User: A target site that mixes charges with grease is a hard chemical problem. A binder must answer acidic side chains with basic ones, do the reverse for nearby lysines, and still cover hydrophobic patches without burying an unpaired charge. The target here is a late competence development ComFB family protein from Tepidibacter, and the binder is an antibody Fv. All structures and binding outcomes are computed, and no laboratory measurement of affinity backs them up. Residues are numbered sequentially along each chain, with H: for the heavy chain and L: for the light.

Target: MNELKNYMEDLVDIHLNKLLEEYKDVCKCNRCILDIKAMALNNLKPRYGVTQRGNLFIRIDESTNESNVKIISEIIKAIEKVSKNPHGGDE
Starting design, heavy then light chain: VH: EVQLQQSGVELVRAGSSVKMSCKASGYTITNYRINWVKQRPGQGLEWIGYNDPGTGSTAYNEKFKGKTTLTVDKSSSTAYMQLRSLTSEDSAVYFCARRAPGRSPRSFDYWGQGTTLTVSS VL: DIQMTQIPSSLSASLGDRVSISCRASQDISDLLNWYQQKPDGTIKLLIYFASKLISGVPSRFSGSGSGTDYSLTISNLEQEDIATYFCQQGLQYPITFGGGTKLEIK

Structure prediction before any mutation:
Amino acid sequence: MNELKNYMEDLVDIHLNKLLEEYKDVCKCNRCILDIKAMALNNLKPRYGVTQRGNLFIRIDESTNESNVKIISEIIKAIEKVSKNPHGGDE
Amino acid sequence: EVQLQQSGVELVRAGSSVKMSCKASGYTITNYRINWVKQRPGQGLEWIGYNDPGTGSTAYNEKFKGKTTLTVDKSSSTAYMQLRSLTSEDSAVYFCARRAPGRSPRSFDYWGQGTTLTVSS
Amino acid sequence: DIQMTQIPSSLSASLGDRVSISCRASQDISDLLNWYQQKPDGTIKLLIYFASKLISGVPSRFSGSGSGTDYSLTISNLEQEDIATYFCQQGLQYPITFGGGTKLEIK
């Protein structure tokens, strides 16, 4: 079975988990985490690939410093914005 | 309020070691990283590293690995920096600084008053 | 490492003047820039974070602007208490790096 997957979601997850160790005052409830991820992803270029039967995976190039720097910067910006109105405060 | 009180002036001989302190008050120290910064006259500010009292982790600027050891005593809310094998290049003012709460981009919102170190030959 | 270059290294201005200090990063830092004031007695305080957001209690005559690699701190209506050295600092990645500082004097 083939599935379409945006691997930027995985990259954001990896970097966010590392940053949350440093960002101790940030609310880590499910809504806040999803809000942070959504906001960061909406400012990043998606990295779509197609999975195929078995464990084959279309790899993205994770080795460039510039790519990781942009991901980290968008996550930090998202943390700042969500922390102003935590828990989806617009509801 | 939040205060970082640093130990006093240090006059030491080249080749020796020194350990300076930074006592935190007015907040829960396990919630914030403590950073150390060096300032030589005319050379601006250099980041040395941090302690994370909550996780126990420590990170160092590569330039200061082998030169410095950063520790914290949670029971006294005091962070320490030890400098070893002192040379004249180590003469500077050393600051401790608190990593600001989670919304900031790794800013330092409270600073100690600085400890002046003079290394004599 | 991200290098931070401040210009000028020193600045002399009159009371009431408007002055600007330039800070350039060696790569795009996406507004993750902080500004500090160091008074003549050596005390340091944070003025601005995220390039343009003032810390509570900082006078509104201070403002920050810029994007990408180029940022500035502006002080309008200069006052005697603004005598200080000003530093920019990137918050994007470790090691944390600072600009070389700008010493502001009143002539």

How does the starting design sit on this surface?

Model: In the model, the heavy chain covers the acidic side of the site. H:R33, H:R99 and H:R106 all form salt bridges with target E22, H:D52 pairs with target K24, and H:R103 lies against target E80 and S83. The light chain covers a greasier helix: L:L92 rests on target V69 and S73, L:L32 on S73 and I76, and L:F50 on I76, K77 and E80. L:K53 pairs with E80, and L:Y94 hydrogen-bonds to E22.

User: Take H:T30G/H:P101N/L:D31H first. These are two heavy-chain loop positions and one light-chain position, all at the margin of the interface. What happens?

Model: This variant scores far below the starting design, which remains the best design so far. The old contacts are slight: H:T30 is near target K24, H:P101 near D25 and L:D31 near K77. The new placement is not predicted reliably, so its contacts can't be read. One plausible factor is that L:D31H removes a negative charge close to a lysine, but the three mutations can't be separated.

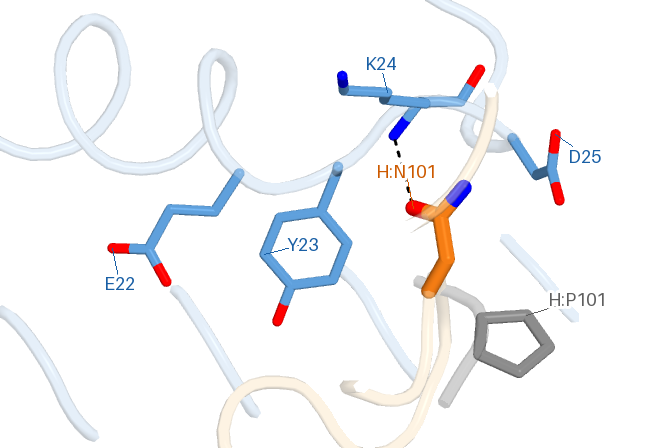
Close-up of H:P101N near target E22, Y23, K24 and D25, with the old side chain in gray, the new one in orange and the target's residues in blue. Dashes in these pictures mark polar contacts in a single prediction; the discussion ignores those that don't recur across predictions.

User: Next is H:R106N/L:S30F/L:D31E. The first is in CDR-H3, the other two in CDR-L1. Does the design tolerate them?

Model: No, the predicted effect is strongly negative, and the starting design is kept. H:R106 packs on target E22 and forms a salt bridge with it, while asparagine has no charge to offer. L:S30 uses its backbone to hydrogen-bond to target K77, and phenylalanine brings much more bulk there. L:D31E keeps its negative charge. The lost arginine charge is a likely contributor, though the model gives no trustworthy contacts for the variant and the mutations came together.

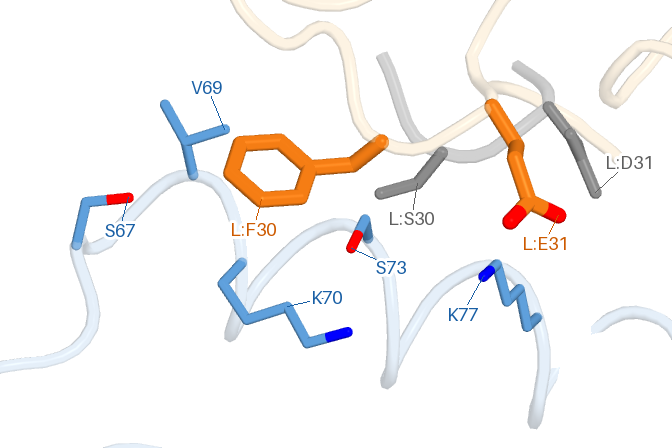
Close-up of L:S30F and L:D31E near target S67, V69, K70, S73 and K77.

User: What about H:N31E/H:P101A/L:L92R, which puts an acid in CDR-H1, trims a proline in CDR-H3 and places an arginine in CDR-L3?

Model: It is expected to be a much weaker binder, so nothing is carried forward. H:N31 and H:P101 make only slight contact, with target K24 and D25 respectively. L:L92 does more, packing on V69 and S73. Arginine there would set a positive charge against a hydrophobic valine, which probably hurts. That remains an inference, because the complex is not confidently modelled and the other two mutations may share the blame.

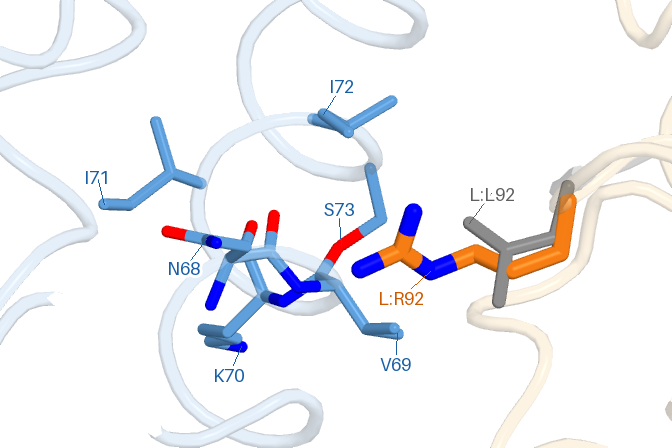
Close-up of L:L92R, with the variant laid onto the earlier design's pose, near target N68, V69, K70, I71, I72 and S73.

User: Now a single mutation, H:S107Q, late in CDR-H3. What does it do?

Model: Predicted binding is reduced, plainly but not drastically, and the best design so far stays the same. H:S107 has no steady contact with the target, and the variant has no dependable placement to compare. The contacts therefore don't explain the drop. As the only mutation, though, it does own the result: a residue can matter in the predictions without touching the target.

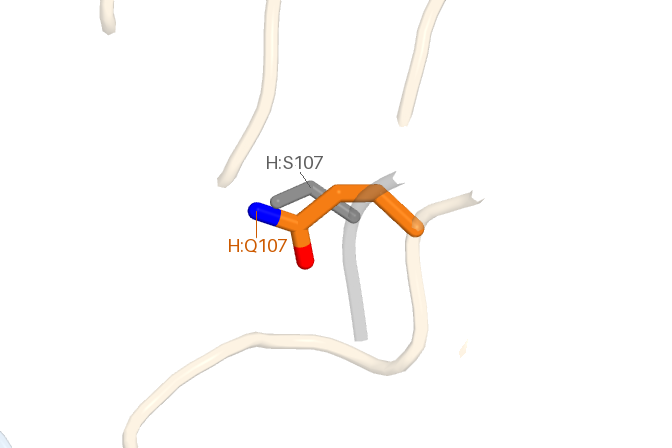
Close-up of H:S107Q, with no target residue close enough to be drawn.

User: Then H:R106K/L:L32E/L:F50W. Lysine keeps the positive charge at H:106, and tryptophan keeps an aromatic ring at L:50, while L:32 turns acidic. How does that rank?

Model: It ranks far lower than the best design so far, which is retained. H:R106 pairs with target E22, L:L32 packs on S73 and I76, and L:F50 packs on I76, K77 and E80. The least conservative mutation is L:L32E, which trades a greasy side chain beside I76 for a charged one, so it is a reasonable suspect. No variant isolates it, and the new contacts are too uncertain to help.

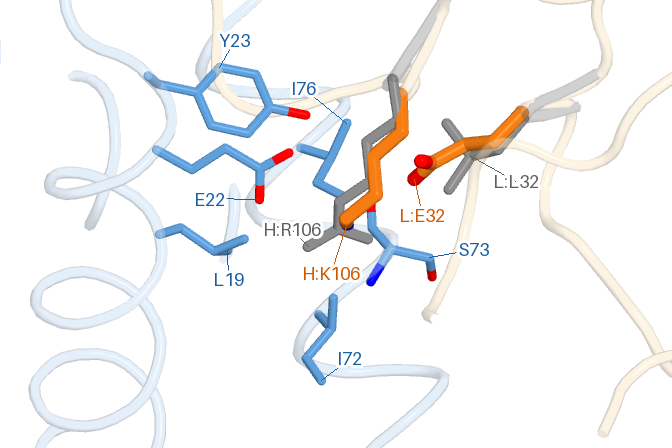
Close-up of H:R106K and L:L32E, with the variant laid onto the earlier design's pose, near target L19, E22, Y23, I72, S73 and I76.

User: Consider H:S104K/L:L32R/L:Y94F. Here L:32 becomes basic instead, H:104 gains a lysine, and L:94 loses only its hydroxyl.

Model: The predicted effect is again strongly negative, and the variant is dropped. H:S104 hydrogen-bonds to target Y23 through its backbone, L:L32 packs on S73 and I76, and L:Y94 both packs on E22 and hydrogen-bonds to it. Phenylalanine has no hydroxyl to keep that last bond, and arginine is a poor match for I76. Either could contribute, but the model doesn't settle on an arrangement that would show which matters.

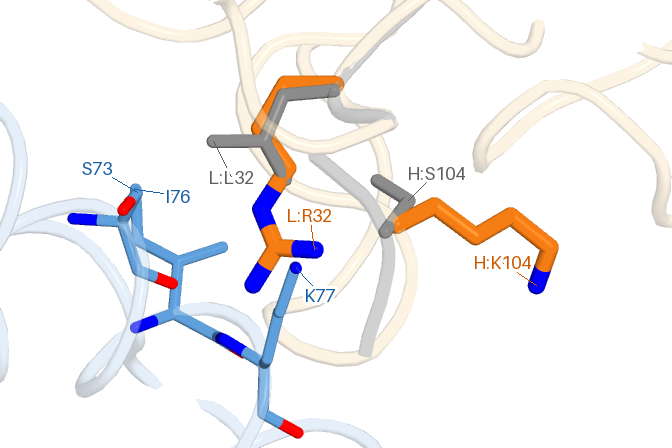
Close-up of L:L32R and H:S104K, with the variant laid onto the earlier design's pose, near target S73, I76 and K77.

User: And H:R106A/L:F50S/L:L92F? Two large side chains shrink, while L:92 stays hydrophobic but becomes aromatic.

Model: This one scores far below the best design so far, so the starting design still stands. Alanine can't replace the salt bridge from H:R106 to target E22, and serine offers little of the surface that L:F50 lays over I76, K77 and E80. Those losses are the likelier causes. Phenylalanine at L:92 can't be judged in this company, since the variant's contacts are not reliably predicted.

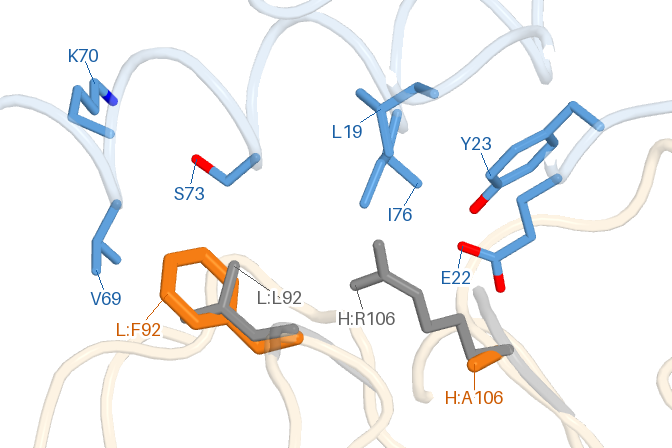
Close-up of L:L92F and H:R106A, with the variant laid onto the earlier design's pose, near target L19, E22, Y23, V69, K70, S73 and I76.

User: Try H:N31K/H:R33Y/H:T58A. That adds a lysine in CDR-H1, swaps an arginine for a tyrosine two positions on, and trims a CDR-H2 threonine.

Model: Predicted binding is improved, and this variant becomes the best design so far. H:Y33 still packs on target E22, although the salt bridge from H:R33 is gone. H:K31 now lies lightly against K24 and D25, H:Y32 packs on D25, and H:R99 forms a salt bridge with D25 while losing its hydrogen bond to Y23. H:58 has no steady contact before or after. Better engagement of acidic D25 may explain the gain, but credit can't be divided among the three.

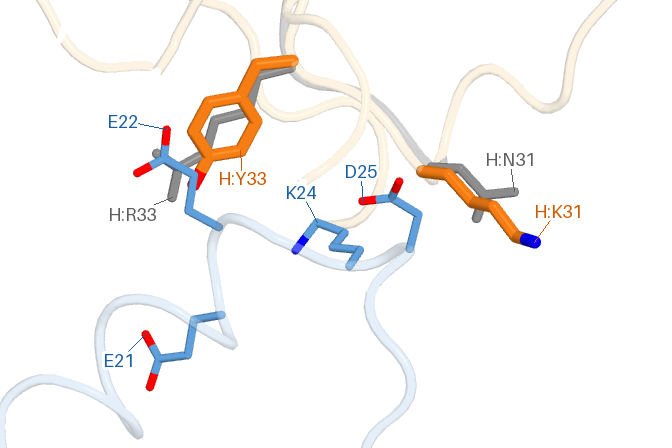
Close-up of H:R33Y and H:N31K near target E21, E22, K24 and D25.

User: From that design, what does H:R103G do alone? It strips a CDR-H3 arginine down to nothing.

Model: It ranks far higher and is carried forward. H:R103 packs on target E80 and S83, yet no salt bridge to E80 is modelled. H:G103 leaves only light contact with Y23, I76, I79, E80 and S83, while H:K31 now packs on K24. Since this is a lone mutation, the large gain belongs to it. The likely reason is size: a long side chain that found no partner for its charge is gone from a close-packed spot.

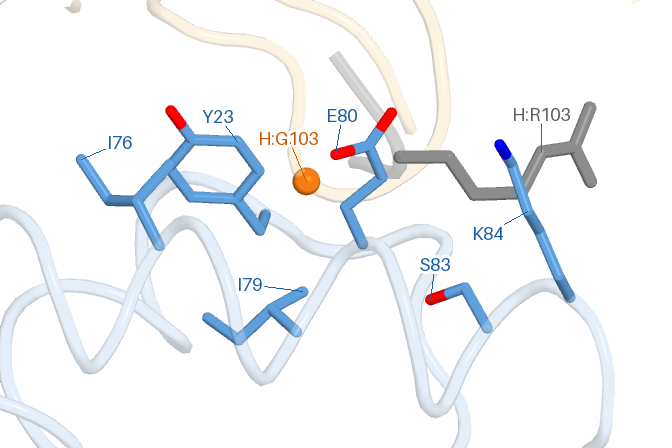
Close-up of H:R103G near target Y23, I76, I79, E80, S83 and K84.

User: How about H:Y32Q/L:L32Y/L:L92I, which removes an aromatic ring from the heavy chain and adds one to the light?

Model: It is expected to be a far weaker binder, and the best design so far is unchanged. The light chain looks sound: L:Y32 still packs on target S73 and I76 and adds a hydrogen bond to the backbone of S73, and L:I92 packs on V69 and S73. The heavy chain loses ground, as H:Q32 only grazes D25, H:K31 no longer packs on D25, and H:R99 no longer packs on E22. Losing the ring at H:32 is the likeliest cause, though not an isolated one.

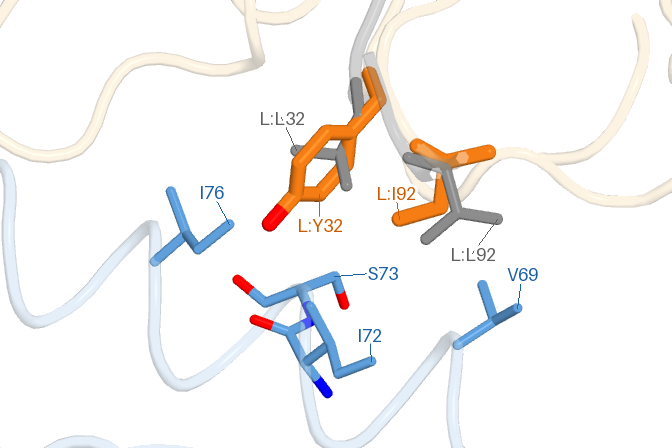
Close-up of L:L32Y and L:L92I near target V69, I72, S73 and I76.

User: Next, H:Y33N/H:G103N/L:L92Q, three polar amides in place of a tyrosine, a glycine and a leucine.

Model: The variant falls far below the best design so far and is set aside. H:N33 loses the packing on target E22 and only brushes K24, while H:N103 has no steady contact at all. H:K31 stops packing on K24 and D25, and H:R99 gives up its salt bridge with D25 for a hydrogen bond to Y23. L:Q92 still packs on V69. The damage appears mostly on the heavy side, perhaps because asparagine is too small to replace tyrosine, but the mutations remain entangled.

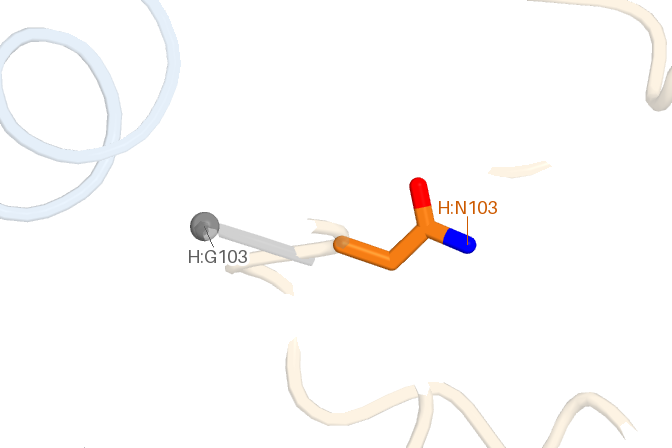
Close-up of H:G103N, with the old binder laid onto the new pose and no target residue close enough to be drawn.

User: Does L:D31E on its own matter? It lengthens an acidic side chain in CDR-L1.

Model: Predicted binding is essentially unchanged, so the mutation is not adopted. In the best design so far L:D31 forms a salt bridge with target K77, and L:E31 forms the same one. The two acids carry the same charge, which probably makes them interchangeable here.

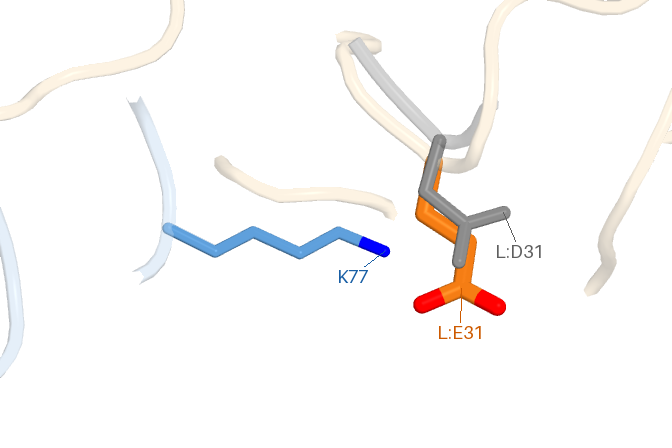
Close-up of L:D31E near target K77.

User: And L:I96V, a slightly smaller hydrophobic residue in CDR-L3?

Model: It makes no real difference to the predicted ranking, and the best design so far stays in place. Neither isoleucine nor valine has a steady contact with the target, and the two are close in size and character, so a neutral result is unsurprising.

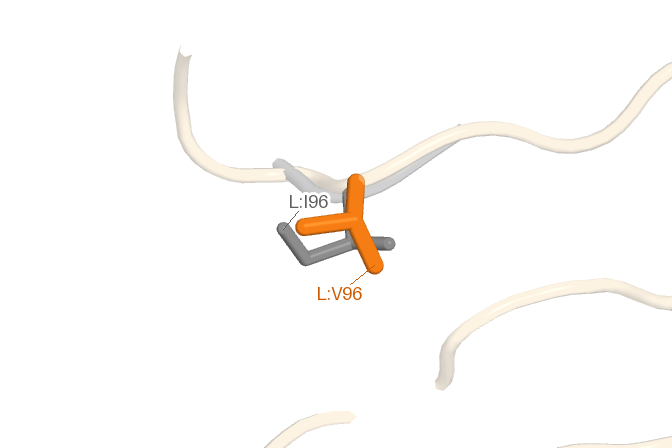
Close-up of L:I96V, with no target residue close enough to be drawn.

User: Now H:G102Y/L:S30Q/L:F50E, which puts bulk on a CDR-H3 glycine, lengthens L:30 and makes L:50 acidic.

Model: The predicted effect is strongly negative, and the variant goes no further. H:G102 hydrogen-bonds to target D25 through its backbone, L:S30 hydrogen-bonds to S73, and L:F50 packs on I76, K77 and E80. Glutamate at L:50 gives up the ring and adds a negative charge beside E80, a probable penalty. Without a settled model of the variant, the other two mutations can't be cleared.

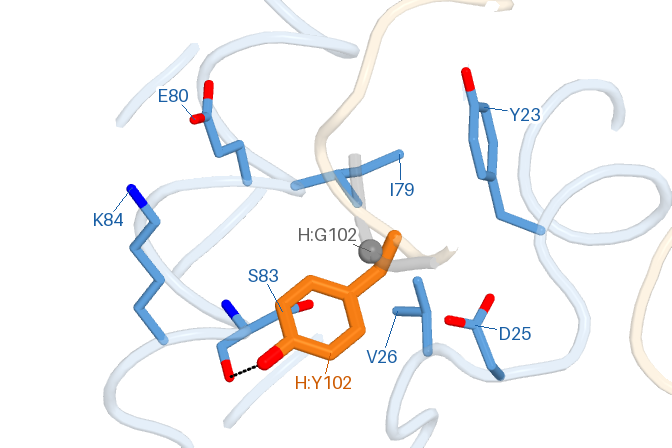
Close-up of H:G102Y near target Y23, D25, V26, I79, E80, S83 and K84.

User: What about H:Y32F/L:D31E/L:L92Y? It drops a hydroxyl, brings back the L:31 glutamate and puts a tyrosine at L:92.

Model: This variant scores above the best design so far and replaces it. H:F32 still packs on target D25, and L:E31 keeps the salt bridge with K77. L:Y92 packs on I72 as well as V69, where leucine reached only V69. L:D28 and L:S30 now pack on V69 too, and L:S30 bonds to S73 through its backbone. The broader aromatic surface at L:92 is a likely source of the gain. L:D31E was neutral alone, but H:Y32F has not been tested separately.

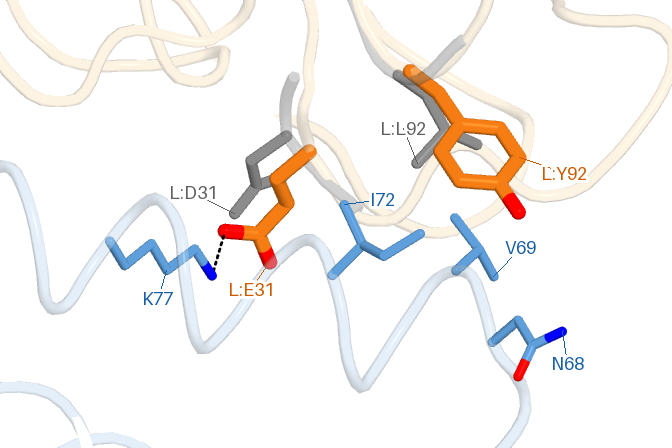
Close-up of L:L92Y and L:D31E near target N68, V69, I72 and K77.

User: From there, H:R99Y/H:G103Q/L:S30R? The arginine at H:99 goes, H:103 regains a side chain, and L:30 becomes basic.

Model: It ranks far lower, and the best design so far holds. H:R99 packs on target Y23 and forms a salt bridge with D25, which a neutral tyrosine can't match. H:G103 makes only light contacts, and L:S30 packs on V69 with a backbone hydrogen bond to S73. Loss of the H:99 charge is a fair suspect, but the variant's own contacts are unclear and all three positions changed at once.

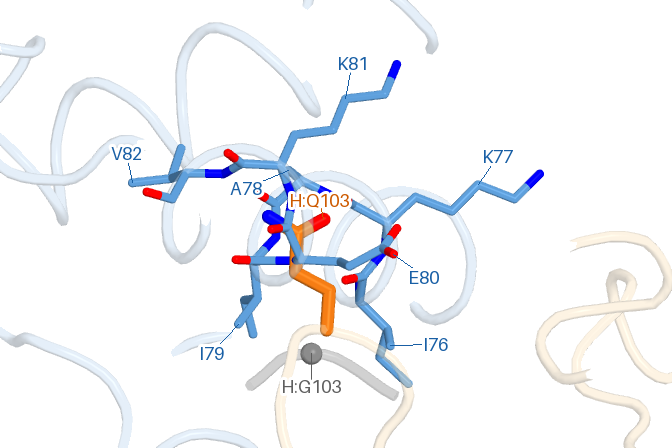
Close-up of H:G103Q, with the variant laid onto the earlier design's pose, near target I76, K77, A78, I79, E80, K81 and V82.

User: Test L:92 alone, then, with L:Y92D.

Model: Predicted binding is greatly reduced, and L:Y92 stays. The tyrosine packs on target V69 and I72, whereas aspartate is small and charged, a poor companion for two hydrophobic side chains. The new placement can't be trusted in detail, but the loss is attributable to this one mutation.

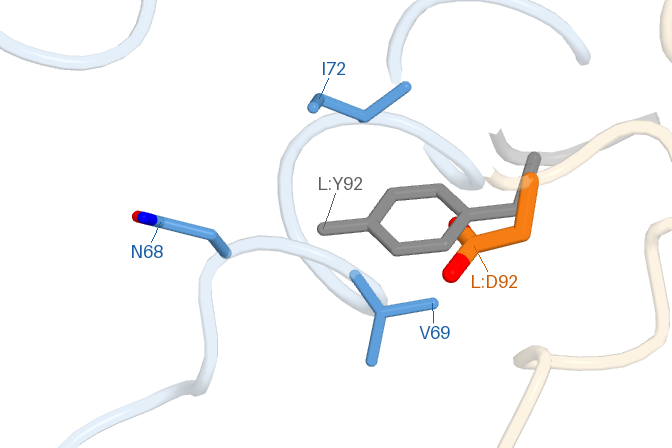
Close-up of L:Y92D, with the variant laid onto the earlier design's pose, near target N68, V69 and I72.

User: And H:R99E/L:I29E/L:Y49H? Two glutamates come in, plus a histidine at a framework position.

Model: The variant is expected to bind far more weakly, so it is not kept. H:R99E reverses the charge facing target D25, turning attraction into likely repulsion. L:I29 only skims V69, while L:Y49 packs on E80 and hydrogen-bonds to it. The charge reversal is the clearest problem, yet no variant separates it from the other two, and the resulting contacts are not predicted with confidence.

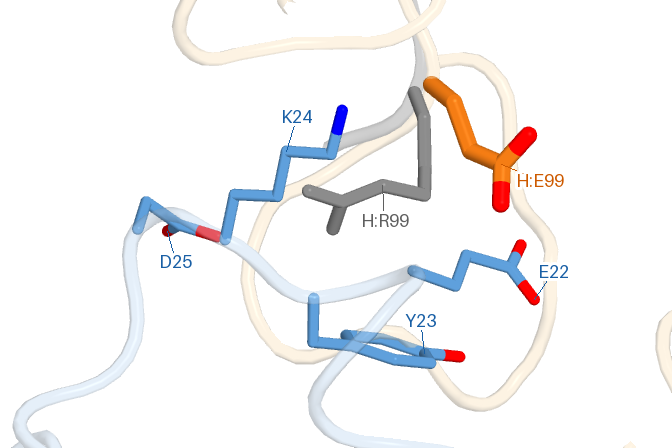
Close-up of H:R99E, with the variant laid onto the earlier design's pose, near target E22, Y23, K24 and D25.

User: Which design is best overall, and what does it carry?

Model: The best is the variant that brought in L:Y92. Relative to the start it carries H:N31K/H:Y32F/H:R33Y/H:T58A/H:R103G and L:D31E/L:L92Y. It ranks far above the starting design, and its interface is modelled with confidence.

Final design, heavy then light chain: VH: EVQLQQSGVELVRAGSSVKMSCKASGYTITKFYINWVKQRPGQGLEWIGYNDPGTGSAAYNEKFKGKTTLTVDKSSSTAYMQLRSLTSEDSAVYFCARRAPGGSPRSFDYWGQGTTLTVSS VL: DIQMTQIPSSLSASLGDRVSISCRASQDISELLNWYQQKPDGTIKLLIYFASKLISGVPSRFSGSGSGTDYSLTISNLEQEDIATYFCQQGYQYPITFGGGTKLEIK

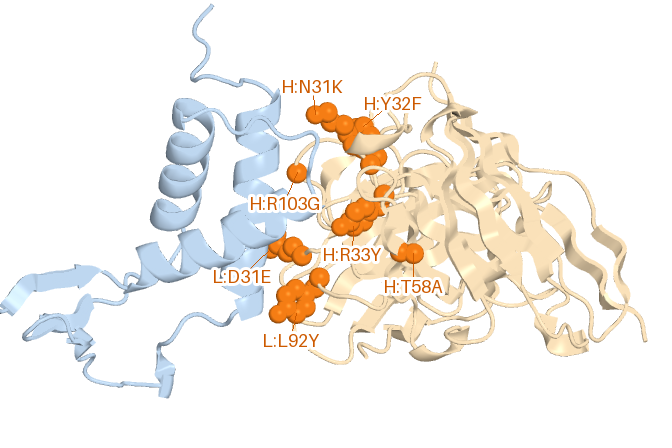
The whole final complex, with the target in pale blue, the binder in pale orange and the side chains that differ from the start as orange spheres.

User: So what does this target want from a binder?

Model: The predictions favor a heavy chain that meets the acidic patch with a few well-placed positive charges and aromatic rings. H:R99 pairs with target D25 and H:R106 with E22; every replacement tried at either position sits in a losing combination, even lysine at H:106. H:K31, an aromatic residue at H:32 and tyrosine at H:33 fit around E22, K24 and D25, though their separate shares are unknown. H:103 is clearer: glycine alone brings a large predicted gain over arginine, so bulk there is best avoided.

On the light chain, the predictions favor an aromatic or greasy face. L:Y92 covers V69 and I72, and an acid there is costly by itself. L:L32 and L:F50 cover the neighboring helix surface, and charged replacements at both appear only in losing combinations. L:31 should be acidic to pair with K77, with aspartate and glutamate equally good. L:Y49 and L:Y94 add hydrogen bonds to E80 and E22, and L:K53 pairs with E80.

Above all, avoid placing charge against V69, I72 and I76, or negative charge beside D25 and E80. Leave H:S107 alone too: changing it to glutamine costs predicted binding for reasons the contacts don't reveal.